Reviewing a minibinder against a lipocalin-like protein

The target is a lipocalin-like domain-containing protein from Sordariomycetidae, possibly a single domain of it.

Target sequence: MVNITGIWNLVSFNIYVNGTSVRQPNGPNPLGKAVIMPQYISFHITTPESAVPLPNETRWRNGADHDIAEIARPFVSYCGRWTAAYLGEQLQLTTAIDVSLDPSWKQRPQRRNVSFVEENGRTYMLLMPVSSLAPTNPGEVSVLKWEKEIS

Starting binder: SKIKVEDLTPEQIEKMDPAEQMKVAFRLISLGAKKIANGTMTLEELLKKMPENLREFVKDIFKGAQ

Computed backbone of the complex, before any changes:
């Protein structure tokens, strides 16, 4: 079993067309944490703007509908059991979803191509989703860059 | 054909469908990053393996890794 275990922090989330970043779904400074255990994985991603508490100590569940939507829309959250295997020369991570903010993700396994970058004593994991259920413009490719937390 | 990804020319990559080009670049980054980390390759050398349209992607991946 290929070892991707650890705690990972999101560095960037870009959507590319023909090699050029055309959108950053969570902005230039996304917030994200991945917790990967030997057989279980949990991912959480949002934007800094959505991570700001509502005024007057209002709990987000008590907020207006538009405030709730602004907190929830940028949030990606899912967990499940994972496996990783080579498909040819490409390492591929497959996750069977147990719980996801987007319920459509439970309908089929979520697959990501995986690459590693090692620089200056730091380990980065690149994830490229390849089984997205959402229709997108042709030629769009998402890439997430994760940095391993140094213990 | 058993053409290894590291043996592809920028011209061969450029002829691929855009999504396949990104997959090839993704693999080349993984291979090149190990060599850059151990000092046997420079980022400029890795960029030269790419068609011009993919060089921004590669730079984005290595941005902030200093």
């Amino acid at each position: 079993m290929v070892n991707i275990t650890g705690i990972w922090n999101l560095v960037s989330f870009n959507i590319y067309v023909n090699g050029t970043s055309v959108r950053q779904p969570n902005g230039p400074n996304p917030l994200g944490k991945a917790v990967i255990m030997p057989q279980y994985i949990s991912f959480h991603i949002t934007t800094p703007e959505s991570a700001v508490p509502l005024p007057n100590e209002t709990r987000w569940r008590n907020g207006a509908d538009h405030d709730i939507a602004e907190i929830a829309r940028p949030f990606v959250s899912y967990c499940g059991r994972w496996t990783a295997a080579y498909l040819g020369e490409q390492l591929q991570l497959t996750t069977a979803i147990d719980v996801s903010l987007d319920p459509s993700w439970k309908q089929r396994p979520q697959r990501r191509n995986v690459s590693f970058v090692e620089e200056n004593g730091r380990t980065y994991m690149l994830l490229m989703p390849v089984s997205s259920l959402a229709p997108t413009n042709p030629g769009e490719v998402s890439v997430l860059k994760w940095e391993k937390e140094i213990s | 054909s058993k053409i290894k990804v590291e043996d592809l020319t920028p011209e061969q990559i450029e002829k691929m469908d855009p999504a396949e080009q990104m997959k090839v670049a993704f693999r080349l980054i993984s291979l090149g990053a190990k060599k850059i980390a151990n000092g046997t390759m420079t980022l400029e050398e890795l960029l030269k393996k790419m068609p011009e349209n993919l060089r921004e992607f590669v730079k984005d991946i290595f941005k902030g890794a200093q």

Every structure and outcome here is a computed prediction about the interface, not a laboratory measurement.

The first design swaps F to H at position 57 of the binder. F57 rests against the target's Y16, G19 and V143 and shares a backbone hydrogen bond with G19. Predicted binding is far weaker, and the starting binder remains the working design. No reliable pose emerges, but a smaller, more polar ring probably suits the hydrophobic surface of Y16 and V143 poorly.

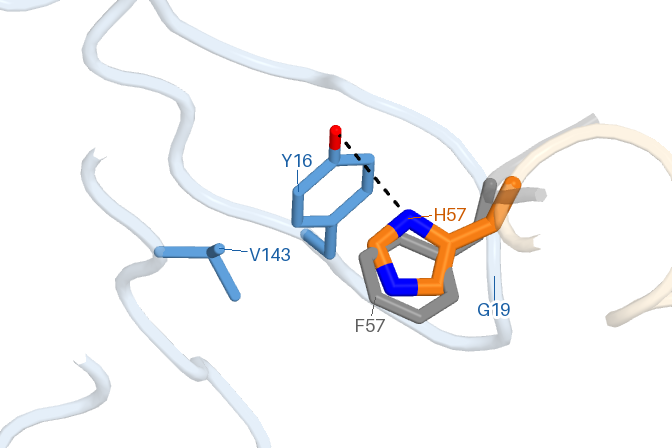
F to H at position 57 near target Y16, G19 and V143, with the old side chain gray, the new one orange and target residues blue. Each close-up shows one of several predicted models, with close polar atoms joined by dashes; some don't hold up in repeat predictions, and the text doesn't count them.

Design 2 swaps V to R at position 5, F to I at 26, A to K at 37 and N to L at 53. F26 lies across the target's N113 to S115 and L126 to M128, its backbone hydrogen-bonded to S115. V5 grazes target E89, A37 meets E118, and N53 hydrogen-bonds to N18. The design scores far below the working design and has no dependable placement. Losing the broad ring at 26 is a plausible cause, though the other swaps could contribute.

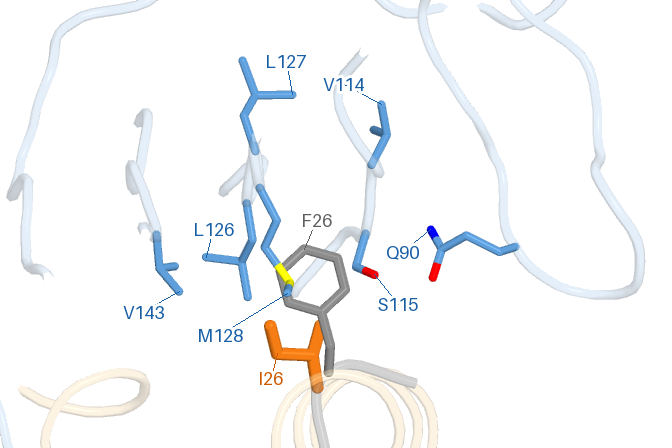
F to I at position 26, with target V114, S115 and L126 to M128.

Design 3 swaps G to A at position 64, a loop residue that only brushes target Y124. Predicted affinity is essentially unchanged, and the swap is not kept. A64 forms a backbone hydrogen bond to target E119, apparently worth little here.

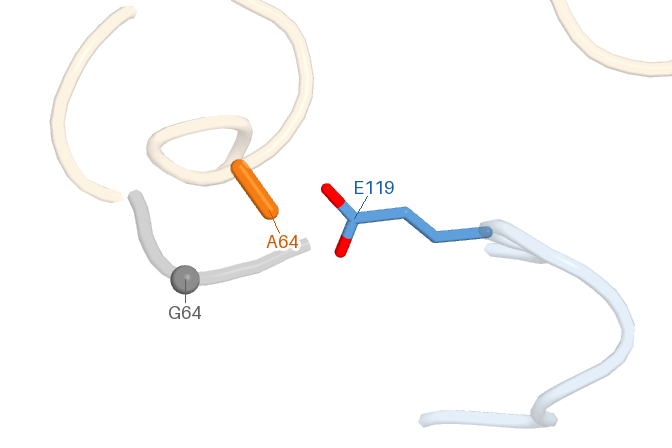
G to A at position 64, with target E119.

Design 4 swaps F to D at position 26, L to I at 54 and K to D at 63. Beside the extensive contacts of F26, L54 only skims target G19 and K63 skims K145. This combination is predicted to bind much worse, and its position on the target is uncertain. A short, charged side chain would be a poor partner for target L126 and M128, making position 26 the likeliest culprit.

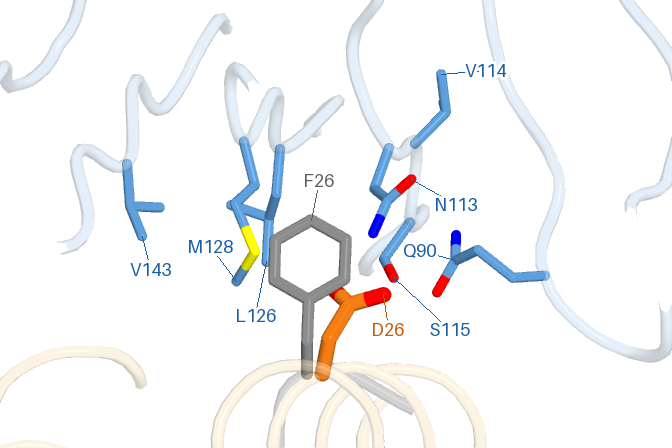
F to D at position 26, laid onto the earlier design's pose, with target S115, L126 and M128.

Design 5 swaps F to E at position 26 and L to K at 54, replacing the ring over target S115 and M128 and the leucine near G19. Predicted affinity decreases sharply, with no trustworthy pose. Glutamate reaches farther than aspartate but would still put charge on a partly hydrophobic patch. The lysine's share cannot be separated.

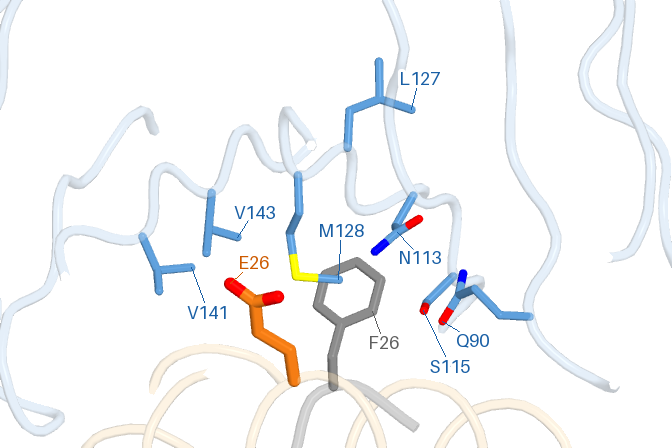
F to E at position 26, with target N113, S115, L127 and M128.

Design 6 swaps M to Y at position 22 and F to Q at 26. M22 sits against target Y16 and V141, near the patch F26 covers. The pair is predicted to weaken binding greatly, and the binder finds no settled placement. Glutamine is uncharged, so the common problem may be loss of the aromatic ring, although the bulkier Y22 could also interfere.

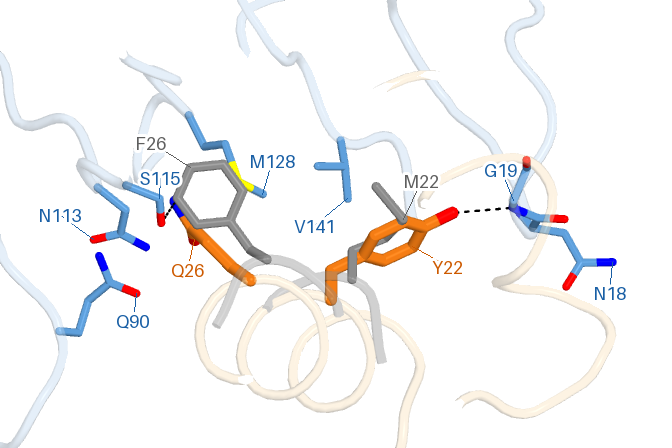
F to Q at position 26 and M to Y at 22, with target N18, S115, M128 and V141.

Design 7 swaps F to Y at position 62, where the loop phenylalanine makes only glancing contact with target V117, E119 and K145. It scores above the working design and takes its place. Y62 settles against V117. The ring probably supplies hydrophobic contact while the hydroxyl tolerates the charged surroundings, though no new hydrogen bond appears.

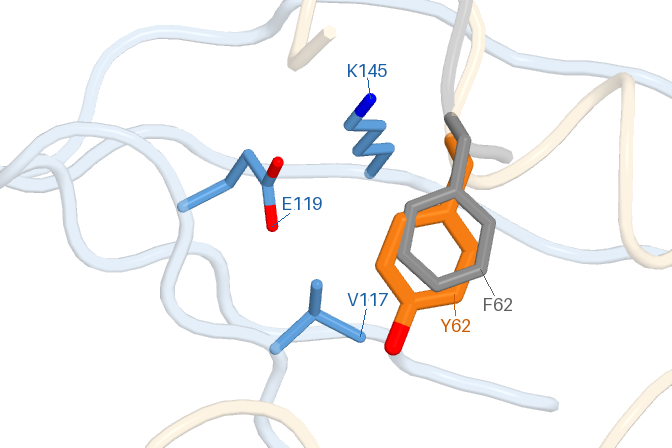
F to Y at position 62, with target V117, E119 and K145.

Design 8 swaps R to K at position 27, which in the working design leans on target Q90. The two score about level, so arginine stays. K27 keeps the Q90 contact, suggesting either long, basic side chain serves, while binder A65 loses a backbone hydrogen bond to target N120.

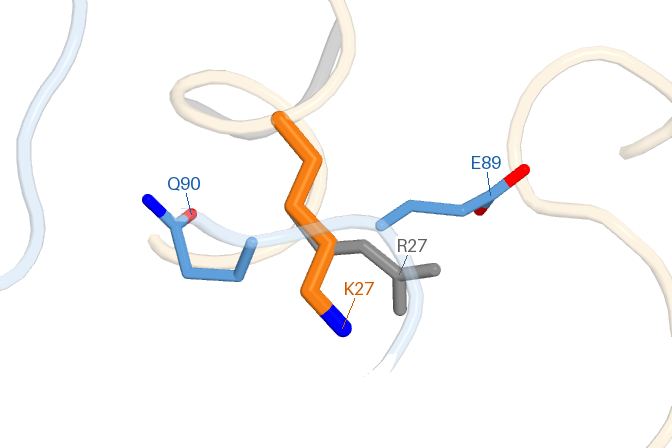
R to K at position 27, with target E89 and Q90.

Design 9 swaps L to Y at position 54 and K to P at 63. L54 grazes target G19, and K63 now has no lasting contact. Predicted binding is stronger, and both swaps carry forward. Y54 covers target N18 and G19, while P63 brushes E119 and K145. Binder E56 gains contact with target T20 and a hydrogen bond to the S21 backbone, and binder I61 reaches V117, though A65 lets go of E119 and N120. Better coverage of the N18 loop or a stiffer binder loop could explain the gain.

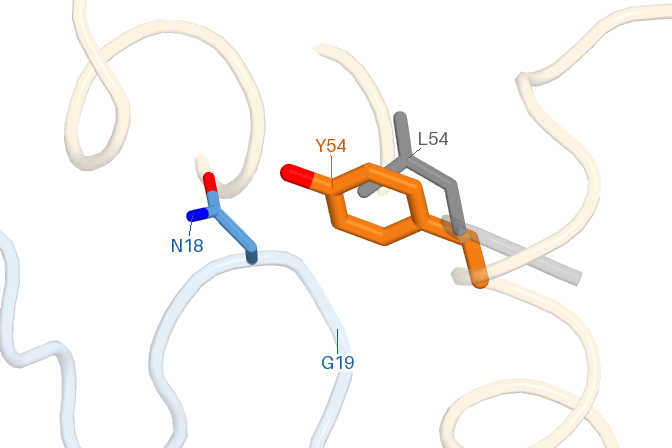
L to Y at position 54, with target N18 and G19.

Design 10 swaps Y to M at position 54 and I to V at 61. Y54 contacts target N18 and G19, while I61 contacts V117 and L126 and hydrogen-bonds through its backbone to K145. Predicted affinity holds roughly steady, and neither swap is adopted. M54 covers the same loop, so a ring seems unnecessary there. The shorter V61 loses V117 but keeps L126 and K145, and binder S30 gains contact with target S115.

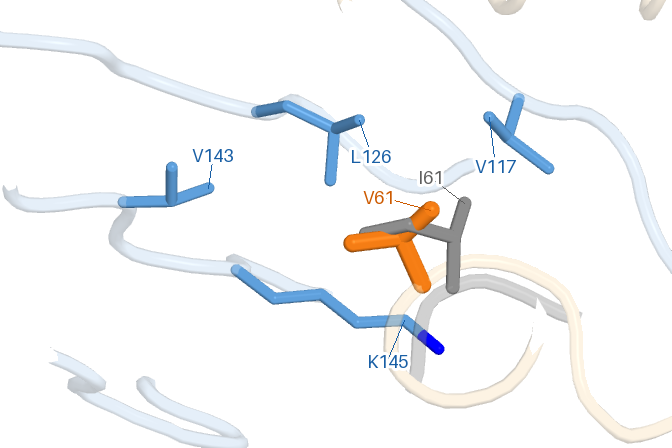
I to V at position 61, with target V117, L126, V143 and K145.

Design 11 swaps I to L at position 29, N to D at 53, D to A at 60 and Y to L at 62. I29 lightly touches target S115, V117 and L126. N53 hydrogen-bonds to the target's N18 backbone, D60 hydrogen-bonds to Y16, and Y62 rests on V117. The design is predicted to bind far worse and yields no credible pose. It removes polar groups suited to those hydrogen bonds along with an aromatic ring, and any of these losses might be responsible.

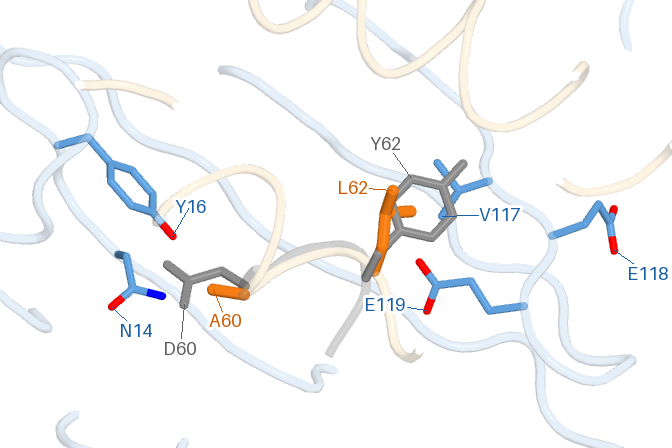
Y to L at position 62 and D to A at 60, with target Y16, V117 and E119.

Design 12 swaps E to K at position 44, Y to M at 54, R to H at 55 and G to D at 64. E44 and R55 have no consistent target contact, Y54 lies on N18 and G19, and G64 grazes E119. Predicted affinity increases, making this the working design. M54 retains the loop contact, while K44 and H55 remain unengaged. D64 contacts target E119, bonds to it through the backbone and hydrogen-bonds to N120, which may offset having like charges close together. Binder N53 shifts its hydrogen bond from the backbone of target N18 to the side chain, and F57 loses its G19 contacts. No single swap can be credited.

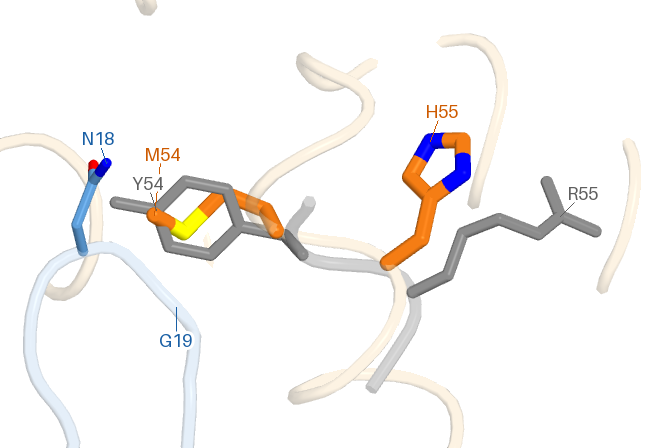
Y to M at position 54 and R to H at 55, with target N18 and G19.

Design 13 swaps A to V at position 19, L to V at 31 and K to D at 48. Binder A19 just reaches target G139 and V141, L31 skims E89, and K48 makes no regular contact. Together the swaps are predicted to strengthen binding, and all enter the working design. V19 fits against G139 and V141, plausibly filling space that alanine leaves open. V31 and D48 make no sustained contact, but binder V5 now rests on target E89 with a backbone hydrogen bond, so indirect effects may also count.

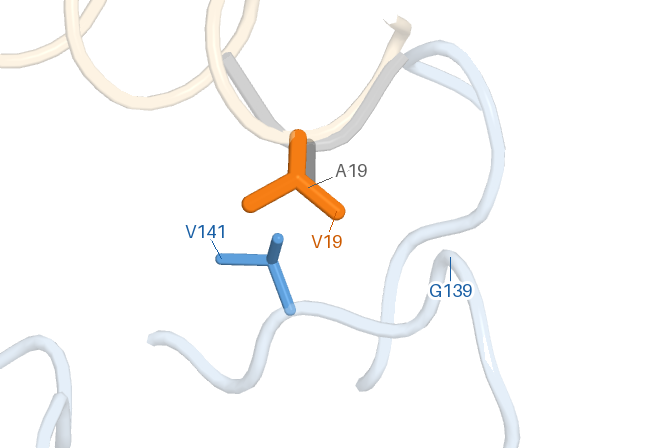
A to V at position 19, with target G139 and V141.

Design 14 swaps A to L at position 65, whose backbone hydrogen-bonds to target E119. Predicted binding is about the same, and alanine stays. L65 loses that bond and only grazes E119, suggesting this end of the binder contributes little.

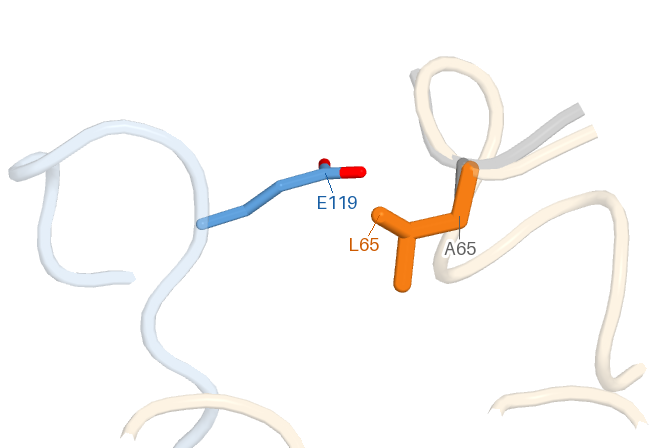
A to L at position 65, with target E119.

Design 15 swaps M to L at position 54, E to G at 56 and Y to F at 62. M54 contacts target N18 and G19, E56 engages T20 and the S21 backbone, and Y62 meets V117. It scores level with the working design, which stands. L54 and G56 merely brush G19, and binder I61 loses V117, but F62 holds V117 and F57 regains its contact and backbone bond with G19. These changes may cancel. The hydroxyl at 62 appears dispensable in this combination.

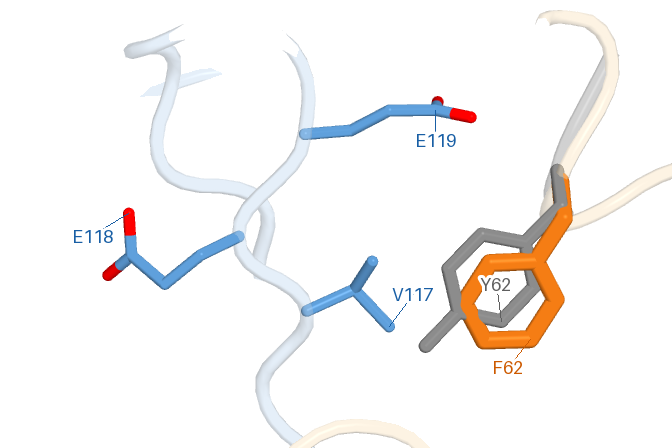
Y to F at position 62, with target V117, E118 and E119.

Design 16 swaps K to P at position 4, a loop residue in faint contact with target E89. Predicted affinity hardly moves, and lysine is retained. P4 is equally peripheral, which probably explains the tolerance, and a new contact between binder A37 and target E118 brings no evident benefit.

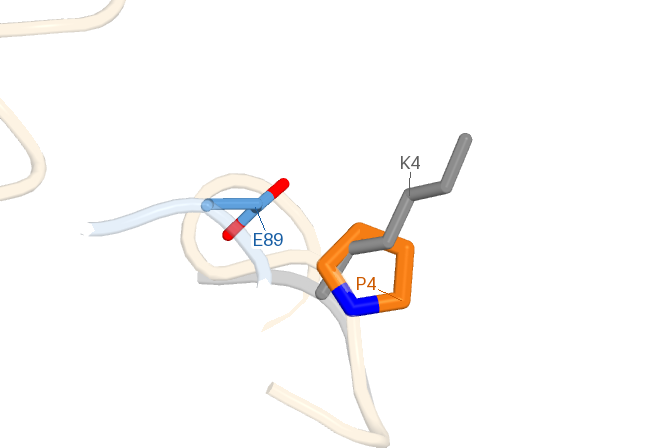
K to P at position 4, with target E89.

Design 17 swaps T to S at position 9, which has no persistent contact with the target. The design is predicted to bind about as well and is not carried forward. S9 also stays clear of the interface, so the lost methyl group likely matters little.

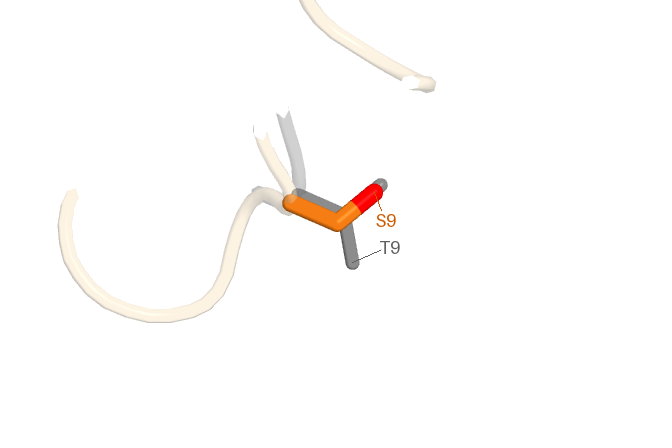
T to S at position 9, with no target residue close enough to draw.

Design 18 swaps F to Y at position 57, where the ring sits against target Y16 and V143. It scores below the working design and is dropped. Y57 keeps both contacts and adds G19, so the contacts alone do not explain the decline. Together with the histidine result, it suggests that this site disfavors polar groups on the ring.

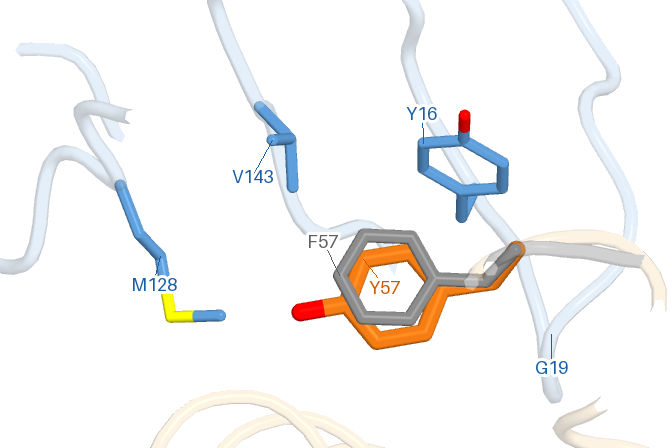
F to Y at position 57, with target Y16, G19, M128 and V143.

Design 19 swaps M to Q at position 22, I to V at 61 and D to G at 64. M22 contacts target Y16 and V141, I61 contacts V117, L126 and K145, and D64 engages E119 and N120. Predicted binding is little changed, so the working design stands. Q22 keeps its predecessor's contacts and hydrogen-bonds to the target backbone at N18, G19 and G139. V61 shifts to Y16 and V143 while keeping K145, and G64 only skims E119. Binder F57 regains its backbone bond to G19, while E56 loses its bond to S21. The gains may simply balance the losses.

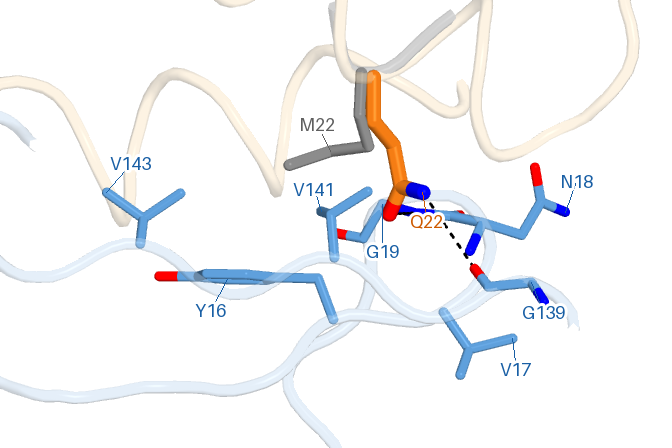
M to Q at position 22, with target Y16, N18, G19, G139 and V141.

The best overall is design 13, which is predicted to bind far better than the starting binder and has a confidently modelled interface. It carries V19, V31, K44, D48, M54, H55, Y62, P63 and D64.

Final binder: SKIKVEDLTPEQIEKMDPVEQMKVAFRLISVGAKKIANGTMTLKELLDKMPENMHEFVKDIYPDAQ

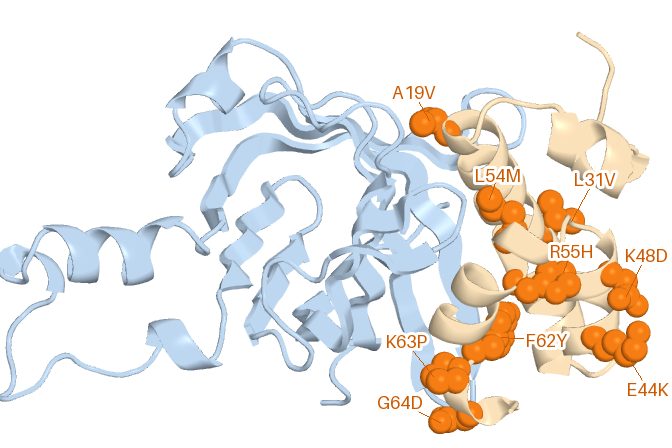
The final complex, with the target pale blue, the binder pale orange and side chains that differ from the start as orange spheres.

The predictions favor a binder that sets two phenylalanines on the target's strands, F26 over N113 to S115 and L126 to M128, and F57 against Y16 and V143. The evidence is direct at 57, where histidine and tyrosine each weaken predicted binding. At 26, every aliphatic, acidic or amide replacement scores far lower, though always alongside other swaps.

Around that core, the predictions favor an aromatic residue at binder position 62 against target V117, with tyrosine the only swap to help on its own. Valine at 19 suits target G139 and V141, methionine or tyrosine at 54 covers N18 and G19, and isoleucine or valine serves at 61. Position 22 accepts methionine or, in combination, glutamine. Binder N53 and D60 are worth keeping for their hydrogen bonds to target N18 and Y16, although neither is tested alone. The tested swaps at 4, 9, 27 and 65 make little difference. The changes to avoid are removing the ring at 26, adding polarity at 57, and altering 53, 60 and 62 together.